# Designing a minibinder for an Acinetobacter DUF3757 domain-containing protein

Target sequence: MRNFQVIATLFLSTLCAITSQTQAQELSVVETLKQHQHWGLIQPGIACVEQYQFKPNGEVSIQSLQERVTGTYQYIISPNDFQLPAMVIHFETDNQKPDCTGSSVNQAGTSTTNFLKKGADQKIYFCDDALGKNCSVYLRPEH

Starting binder: MEKEFERGGHKYKVVFDPKTMEATIYQLDAEEEKSLTFKIESDVDTTSMEFLDNIAYPLYKKFKDKYGIDDEDDEQ

A model of the two together, with the target as the first chain:
């Protein structure tokens, strides 16, 4: 009886490990991002949330306080699981109003690269490196 | 389409095929051939050199991270 419960507990732990393999069937970070057009960027220490809209035609718009930016976005997908996919945004227009940090720097004609790391609760982290070692800001679904 | 560039003391080439949507980065000055191929997902016009310019840097970053190239002062 008692030894059977111990064996069953170890078997259940192994079964839980097996069922934990179903996490490998979760949506990729790119597929997760595509579930919604509207995302809010959360930056530590900044109460203002930047609003991203990823349109199906490859256009993106970003609202940061008074700043309005438009551009295009694309993904770079690694053939392996060790490197994060990248999202590249090329900025086309910027109204040069103050953003959430108070900056009015014109971003038009520039590009950003963010490596995408899936977090809990549909969060998507923007990382500075393809291995996900430095990730300070994240997107959350909006609407 | 293809573009060559120098960065961090090394020479690279990026080749992009809009039919397959695959981009390959090569290190041209390596004694051993080094290359990586990536899939691109984009809904914009991918036939322009501007598009290739926009992806060259992120491909270079992925190449460095794969091969452990430490090139800290080579930003855009």
């Amino acid at each position: 009886m008692r030894n059977f419960q111990v064996i069953a507990t170890l078997f259940l732990s192994t079964l839980c490990a097996i069922t934990s393999q179903t996490q490998a069937q979760e949506l990729s970070v790119v597929e997760t991002l595509k579930q919604h057009q509207h995302w809010g960027l959360i930056q530590p220490g900044i109460a203002c949330v930047e609003q991203y809209q990823f349109k199906p035609n490859g256009e993106v718009s970003i609202q940061s306080l008074q700043e309005r930016v438009t551009g295009t976005y694309q993904y770079i997908i690694s053939p392996n699981d060790f490197q994060l996919p990248a999202m590249v945004i090329h900025f086309e227009t910027d109204n040069q109003k103050p953003d959430c940090t108070g900056s009015s720097v014109n971003q038009a004609g520039t590009s950003t690269t963010n490596f995408l790391k899936k977090g809990a609760d549909q969060k998507i982290y923007f990382c500075d490196d393809a291995l996900g070692k430095n990730c300070s800001v994240y997107l959350r679904p909006e609407h | 389409m293809e573009k060559e560039f120098e960065r961090g003391g090394h020479k690279y080439k990026v080749v992009f095929d809009p039919k397959t949507m695959e981009a390959t980065i090569y290190q041209l000055d390596a004694e051993e051939e080094k290359s990586l191929t990536f899939k691109i997902e984009s809904d914009v016009d991918t036939t322009s050199m501007e598009f290739l310019d926009n992806i060259a840097y992120p491909l270079y970053k992925k190449f460095k991270d794969k091969y452990g190239i430490d090139d800290e002062d080579d930003e855009q």

All structures and binding changes described here are computed, not measured.

## The binder's strand, loop and helix

Do Phe38Ile, Ser42Gly, Ile55Val and Lys62Arg together help or harm binding? They are predicted to harm it greatly. In the starting binder, Phe38 and Ile55 rest against target Ile76, while Lys62 touches target Ile76 and Phe115 and hydrogen-bonds to Ser78 and the Leu84 backbone. The variant cannot be placed reliably on the target, so its contacts are unknown. Edits carry forward only when the prediction improves, and the start remains the best design so far.

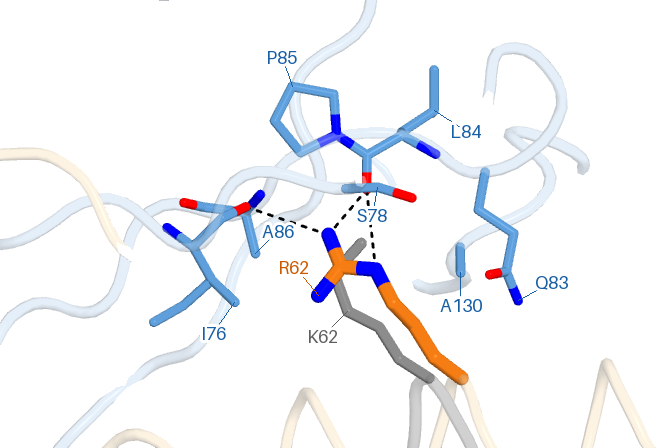
Lys62Arg near target Ile76, Ser78 and Gln83, with the old side chain gray, the new one orange and target residues blue. Here and below, any dashes link polar atoms that lie close in one sampled model; the text follows the consensus of the predictions, so the two can differ.

Does Ser42Gln alone leave binding better or worse? Worse, by prediction. The small loop serine only grazes target Tyr73 and Gln74, whereas glutamine settles against Gln74. Elsewhere, binder Pro58 loses target Val88 and binder Lys62 loses target Ile76, suggesting that the local gain disturbs the helix's hydrophobic fit.

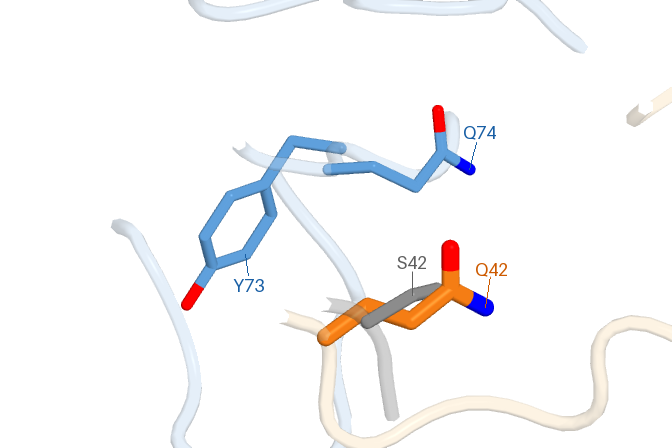
Ser42Gln beside target Tyr73 and Gln74.

Would you call Lys66Tyr a gain or a loss? It is a predicted gain. Lysine on the helix hardly reaches target Asn80 and Gln83, but tyrosine lies against Phe82 and Gln83. Its ring probably offers this target loop a broader, firmer surface than a flexible charged chain does. The edit is kept.

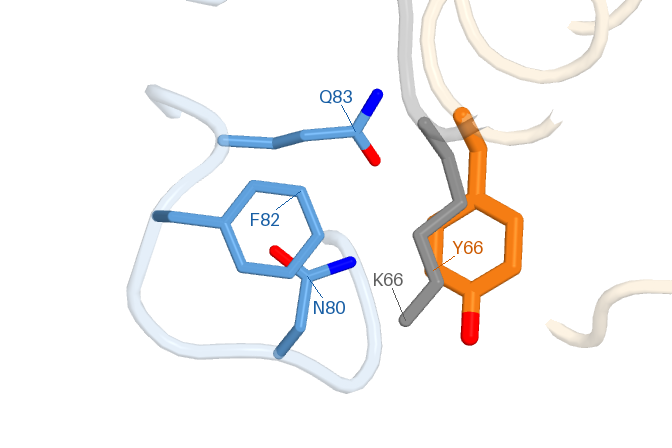
Lys66Tyr with target Asn80, Phe82 and Gln83.

After Ile40Val, Ser42Asn, Val44Tyr and Tyr66Trp, does the binder attach better? No, it is expected to attach less well. Val40 adds target Gln74, Asn42 leans on target Tyr73 and Gln74, and Tyr44 adds target Glu59. Trp66 keeps target Phe82 but trades Gln83 for Asn80. Meanwhile binder Pro58 and Leu59 both leave target Ile76, a loss that may outweigh the additions.

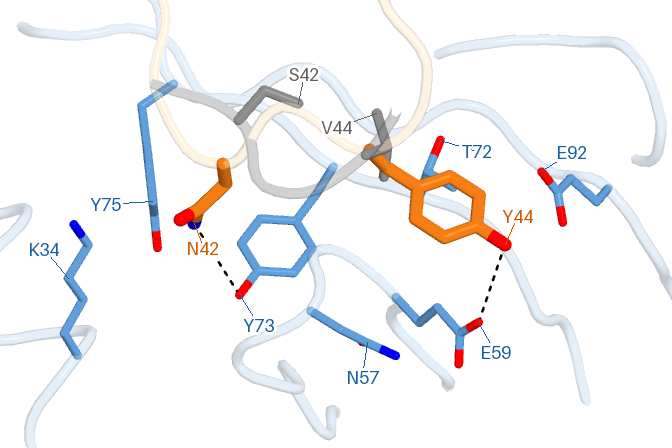
Val44Tyr and Ser42Asn near target Glu59, Thr72 and Tyr73.

Would Phe38Leu, Lys39Leu, Ile40Leu and Lys62Glu hurt binding? No real effect is predicted. Leu38 reaches less of the target than phenylalanine did, but it and Leu40 still cover target Ile76, and Leu39 preserves the backbone hydrogen bond to target Ile77. Glu62 gives up several of lysine's partners, yet keeps target Phe115 and adds a side-chain hydrogen bond to Gln83, which may compensate. None of these edits is kept.

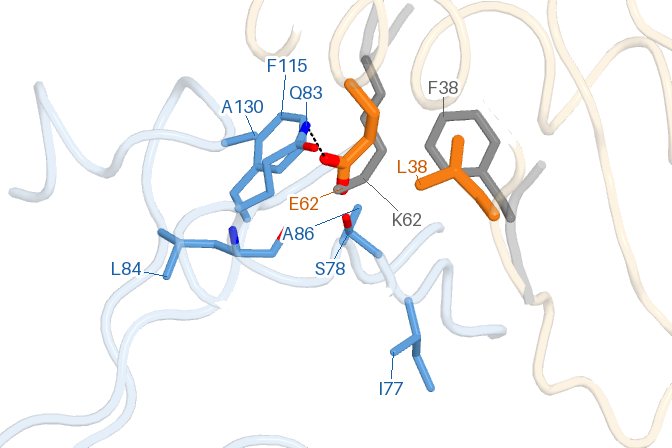
Lys62Glu and Phe38Leu near target Ser78, Gln83 and Phe115.

## Around target Ile76

Do Ile40Phe, Pro58Ile, Asp65His and Tyr66Thr help or harm? They harm predicted binding severely, leaving no dependable arrangement of the complex. Beforehand, binder Ile40 and Pro58 both meet target Ile76, and Asp65 only brushes the target. Larger residues could crowd Ile76, and threonine removes the ring that met target Phe82, but this step cannot separate the causes.

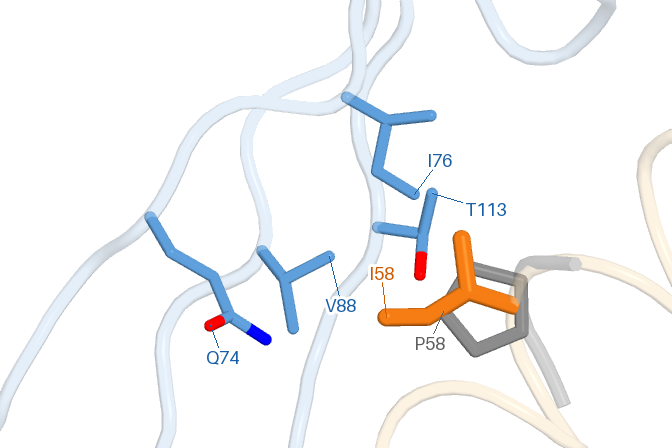
Pro58Ile with target Ile76, Val88 and Thr113.

Do Ile40Arg and Asp65His leave binding better or worse than in the best design so far? Far worse in the prediction, again without a trustworthy placement. Arginine puts a long, charged chain where isoleucine met the nonpolar target Ile76. That is a plausible cause, although binder His65 appears in both this step and the previous one and could contribute.

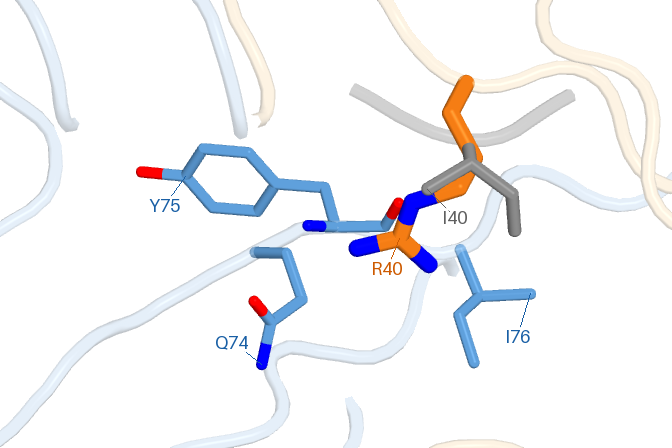
Ile40Arg laid onto the earlier design's pose, beside target Gln74, Tyr75 and Ile76.

Is the combination of Phe51Asn, Pro58Leu, Leu59Lys and Lys62Met a gain or a loss? A large computed loss. Phe51 had rested on target Gln74, and Pro58 and Leu59 on target Ile76; the new contacts are too uncertain to read. Polar residues at 51 and 59 probably weaken the helix's hydrophobic face, and methionine cannot donate lysine's side-chain hydrogen bonds.

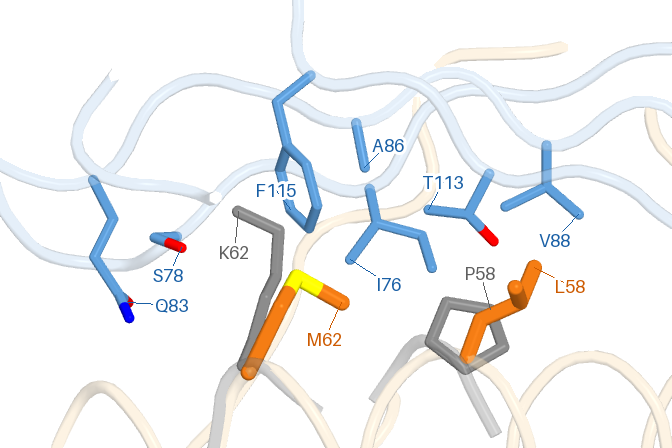
Lys62Met and Pro58Leu overlaid on the earlier design's pose, near target Ile76, Val88 and Phe115.

## The paired strands and their neighbors

Does the binder attach better after Lys39Gln? No, it is modelled to attach about as before. Either residue pairs with target Ile77 through a backbone hydrogen bond, which likely explains why the swap matters so little. Lysine stays.

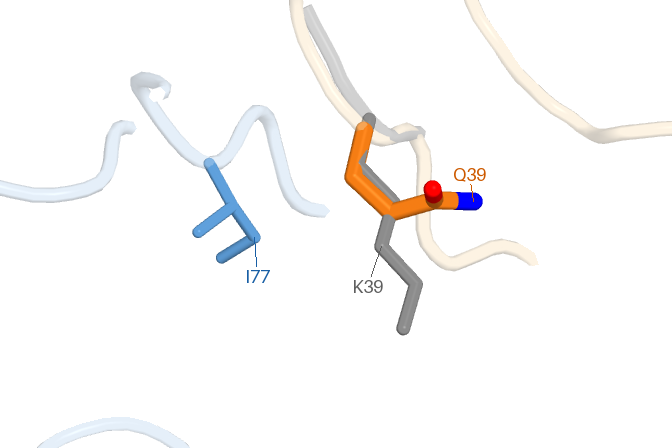
Lys39Gln opposite target Ile77.

Would Asp43Ser hurt how the binder sticks? No, the prediction is essentially unchanged. Serine keeps aspartate's contact with target Asn57 and adds a hydrogen bond to the backbone of target Pro56. A bond from a loop may be worth little when water competes for it. The edit is not carried forward.

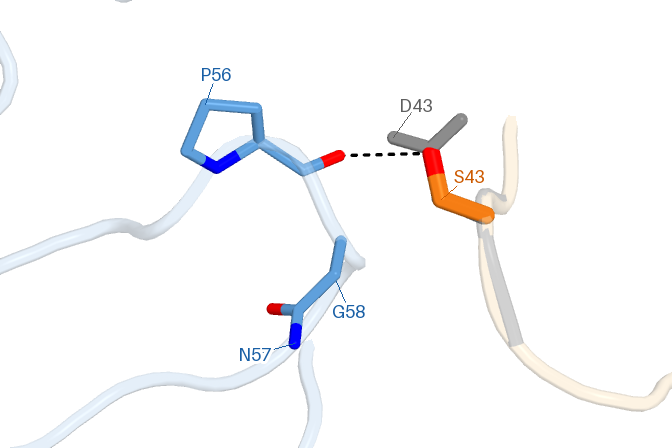
Asp43Ser beside target Pro56, Asn57 and Gly58.

Do Lys39Met, Glu41Gln, Pro58Tyr and Lys62Asn help or harm? The predicted harm is large. The strands stay paired, and Met39 and Gln41 add contact with target Ile77, but Gln41 reduces the salt bridge with target Lys34 to a hydrogen bond. Tyr58 trades target Val88 for Phe115, while the short Asn62 loses lysine's hydrogen bonds and scarcely reaches the target. Any of these losses could matter.

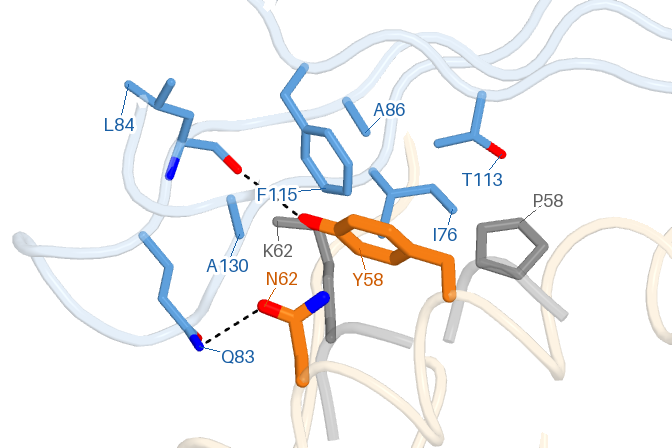
Lys62Asn and Pro58Tyr near target Ile76, Thr113 and Phe115.

Is binding better or worse with Ile40Tyr and Ser42Glu? It is predicted to be much worse, and no credible complex emerges. Ile40 had touched target Ile76, while Ser42 made only glancing contact. Leucine was tolerated at 40, but variants with phenylalanine, arginine or tyrosine there all lose their placement, suggesting limited room. Glu42 may share the blame, since glutamine there was unfavorable alone.

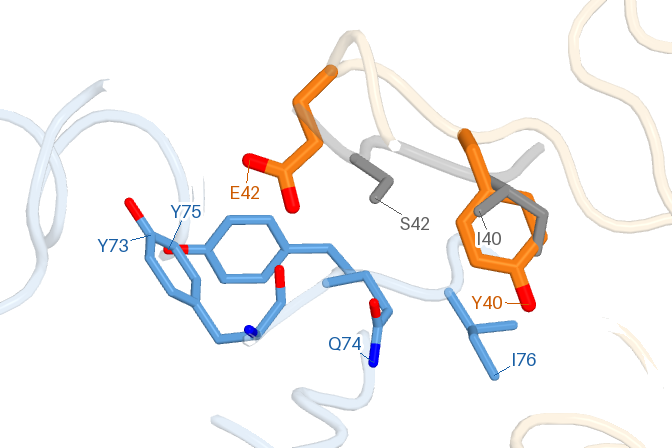
Ser42Glu and Ile40Tyr superimposed on the earlier design's pose, along target Tyr73 to Ile76.

Would you expect a gain or a loss from Thr37His, Phe38Gln, Val44Tyr and Lys62Asn? The prediction is a heavy loss. Binder position 37 stays marginal, and Tyr44 exchanges target Gly58 for a hydrogen bond to Glu92. Where Phe38 spanned target Ile76 through Pro79, glutamine touches only Ile76, and Asn62 retains only its backbone bond to target Gln83. Thinner packing at both 38 and 62 is a likely explanation.

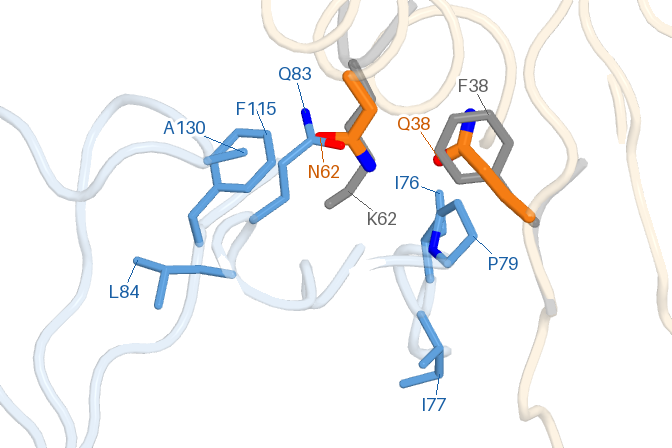
Lys62Asn and Phe38Gln near target Ile76, Pro79 and Gln83.

After Lys39Leu, Ile40Phe, Glu41Tyr and Asn54His, does the binder attach better? No, it is predicted to attach far less well, with no reliable pose to inspect. Tyr41 cannot form glutamate's salt bridge to target Lys34, and Phe40 again brings bulk to the position facing target Ile76. Whether His54 could replace asparagine's hydrogen bond to target His90 remains unknown.

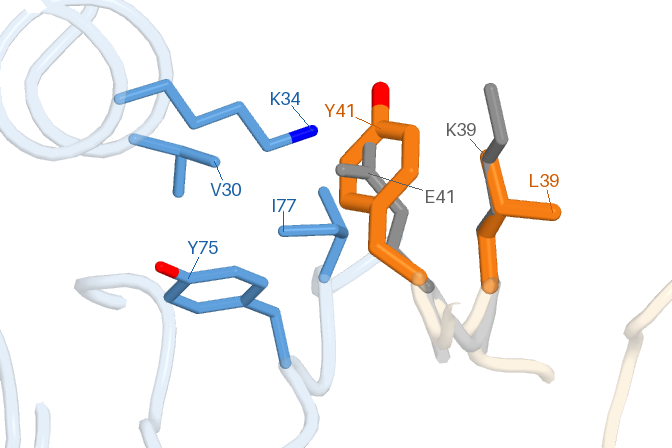
Glu41Tyr and Lys39Leu laid onto the earlier design's pose, near target Lys34, Tyr75 and Ile77.

## The helix face and the strand beside it

Would Lys39Arg, Glu50Val, Ile55Ala and Pro58Glu hurt binding? Yes, they are predicted to hurt it badly. Arg39 keeps the strand pairing, and position 50 still only skims target His90. However, Ala55 nearly loses isoleucine's contact with target Ile76, and Glu58 leaves target Val88 while hydrogen-bonding to Thr113. Removing nonpolar surface and adding a charge probably suits this hydrophobic patch poorly.

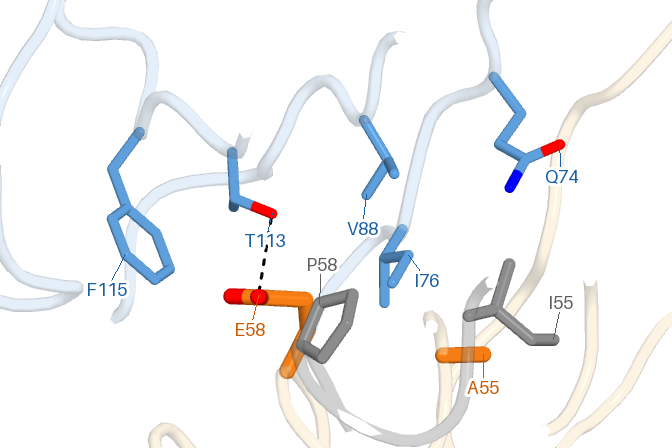
Pro58Glu and Ile55Ala with target Ile76, Val88 and Thr113.

Do Lys62Tyr and Asp65Glu help or harm? They help predicted binding greatly. Tyr62 keeps lysine's contacts with target Ile76, Ala86 and Phe115 and also presses against Gln83, Leu84 and Ala130. It loses the hydrogen bond to target Ser78 but bonds to the backbones of Leu84 and Ala86. Glu65 reaches target Ala130 and its backbone, which aspartate hardly touched, though it nears the like-charged target Asp129. The ring seems to fill a pocket, but neither edit is tested alone. Both are kept.

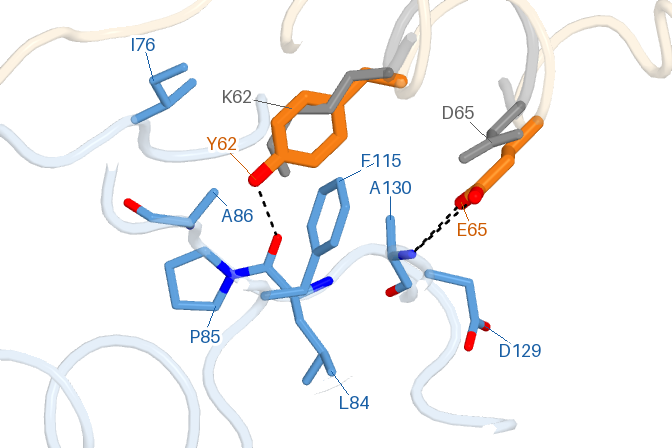
Lys62Tyr and Asp65Glu among target Leu84, Ala86, Phe115, Asp129 and Ala130.

Do Lys39Phe and Leu59Tyr leave binding better or worse than in this new design? Far worse, as computed. Phe39 keeps the contacts with target Ile77, and Tyr59 still meets target Ile76, so the local contacts do not explain the drop. Binder Phe38 loses target Ser78 and binder Tyr66 loses target Gln83, hinting that the added bulk shifts the fit.

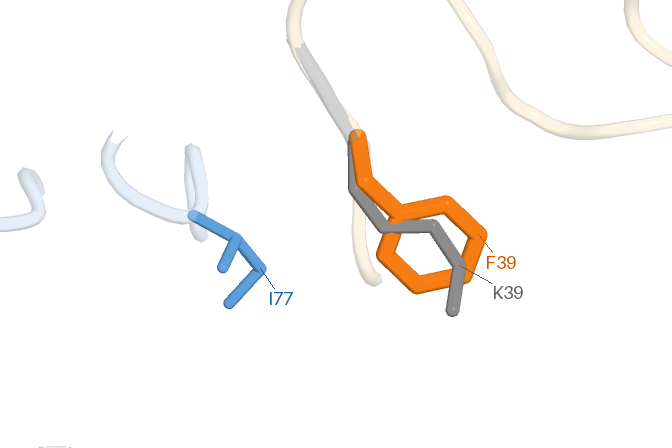
Lys39Phe opposite target Ile77.

Are the binder edits Lys34Arg, Lys39Gln, Asn54Leu and Tyr62Phe a gain or a loss? A gain in predicted binding. Binder position 34 has no lasting target contact before or after, and Gln39 preserves the pairing with target Ile77. Leu54 exchanges hydrogen bonds to target His90 and Ser111 for packing against Gln74, Val88 and His90. Phe62 loses the hydroxyl's hydrogen bonds but stays in the pocket, adding target Ser78 and Pro85. Broader nonpolar packing may explain the gain, though no single edit can claim it. All four are kept.

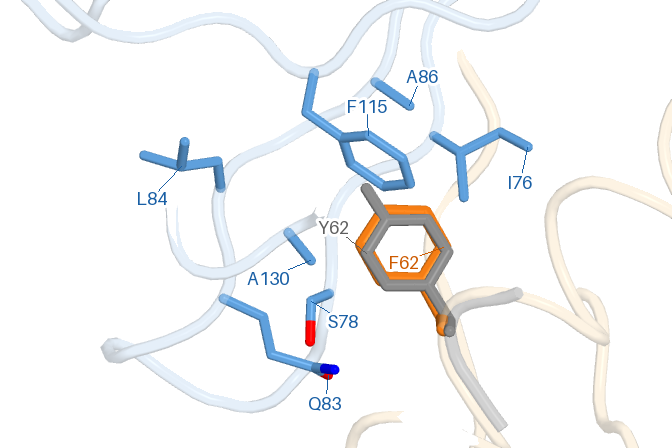
Tyr62Phe surrounded by target Ile76, Ser78, Leu84, Ala86 and Phe115.

Does the binder attach better after Phe38Tyr? No, predicted attachment is about the same. The ring still covers target Ile76, Ser78 and Pro79, and the new hydroxyl bonds to Gln83. Its contact with target Ile77 disappears, however, and binder Ile55 slips off target Ile76, so gains and losses may cancel. Phenylalanine stays.

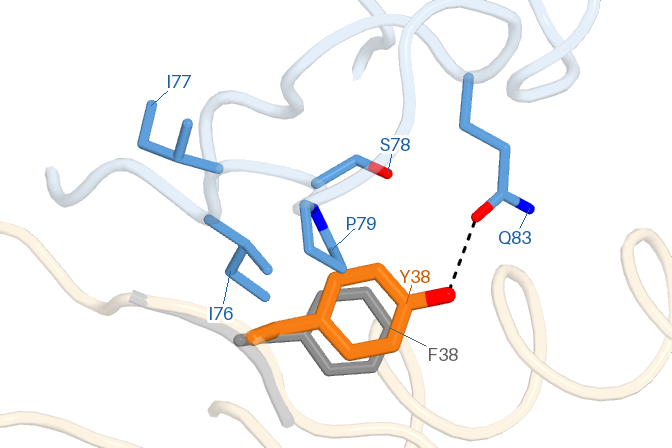
Phe38Tyr near target Ile76, Ser78, Pro79 and Gln83.

## What this target wants from a binder

The best design overall carries Lys34Arg, Lys39Gln, Asn54Leu, Lys62Phe, Asp65Glu and Lys66Tyr. It is predicted to bind far better than the start, with a confidently modelled interface.

Final sequence: MEKEFERGGHKYKVVFDPKTMEATIYQLDAEEERSLTFQIESDVDTTSMEFLDLIAYPLYKFFKEYYGIDDEDDEQ

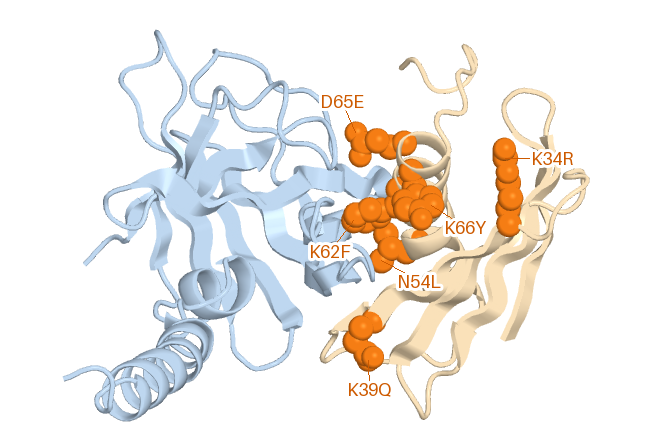
The final complex, with the target pale blue, the binder pale orange and side chains that differ from the start as orange spheres.

The predictions favor a binder that surrounds target Ile76 with well-fitted nonpolar side chains: an aromatic ring or leucine at 38, isoleucine or leucine at 40, and Ile55, Pro58 and Leu59 on the helix. They also favor an aromatic residue at 62 in the pocket by target Ala86 and Phe115, and tyrosine at 66 against target Phe82. Binder Leu54 and Glu65 accompany gains, but only Tyr66 shows its benefit in isolation.

Along the strand, the favored designs pair the backbones of binder 39 and 41 with target Ile77 and Tyr75. Lysine or glutamine serves at 39, Glu41 supplies the salt bridge to target Lys34, and serine fares best at 42.

The predictions argue against aromatic or charged residues at 40, shrinking 55, replacing Pro58 or Leu59, and asparagine at 62, although each warning rests on combined edits. Extra hydrogen bonds from binder 38 or 43 bring no predicted benefit, whereas every gain comes with added packing that leaves the hydrophobic center intact.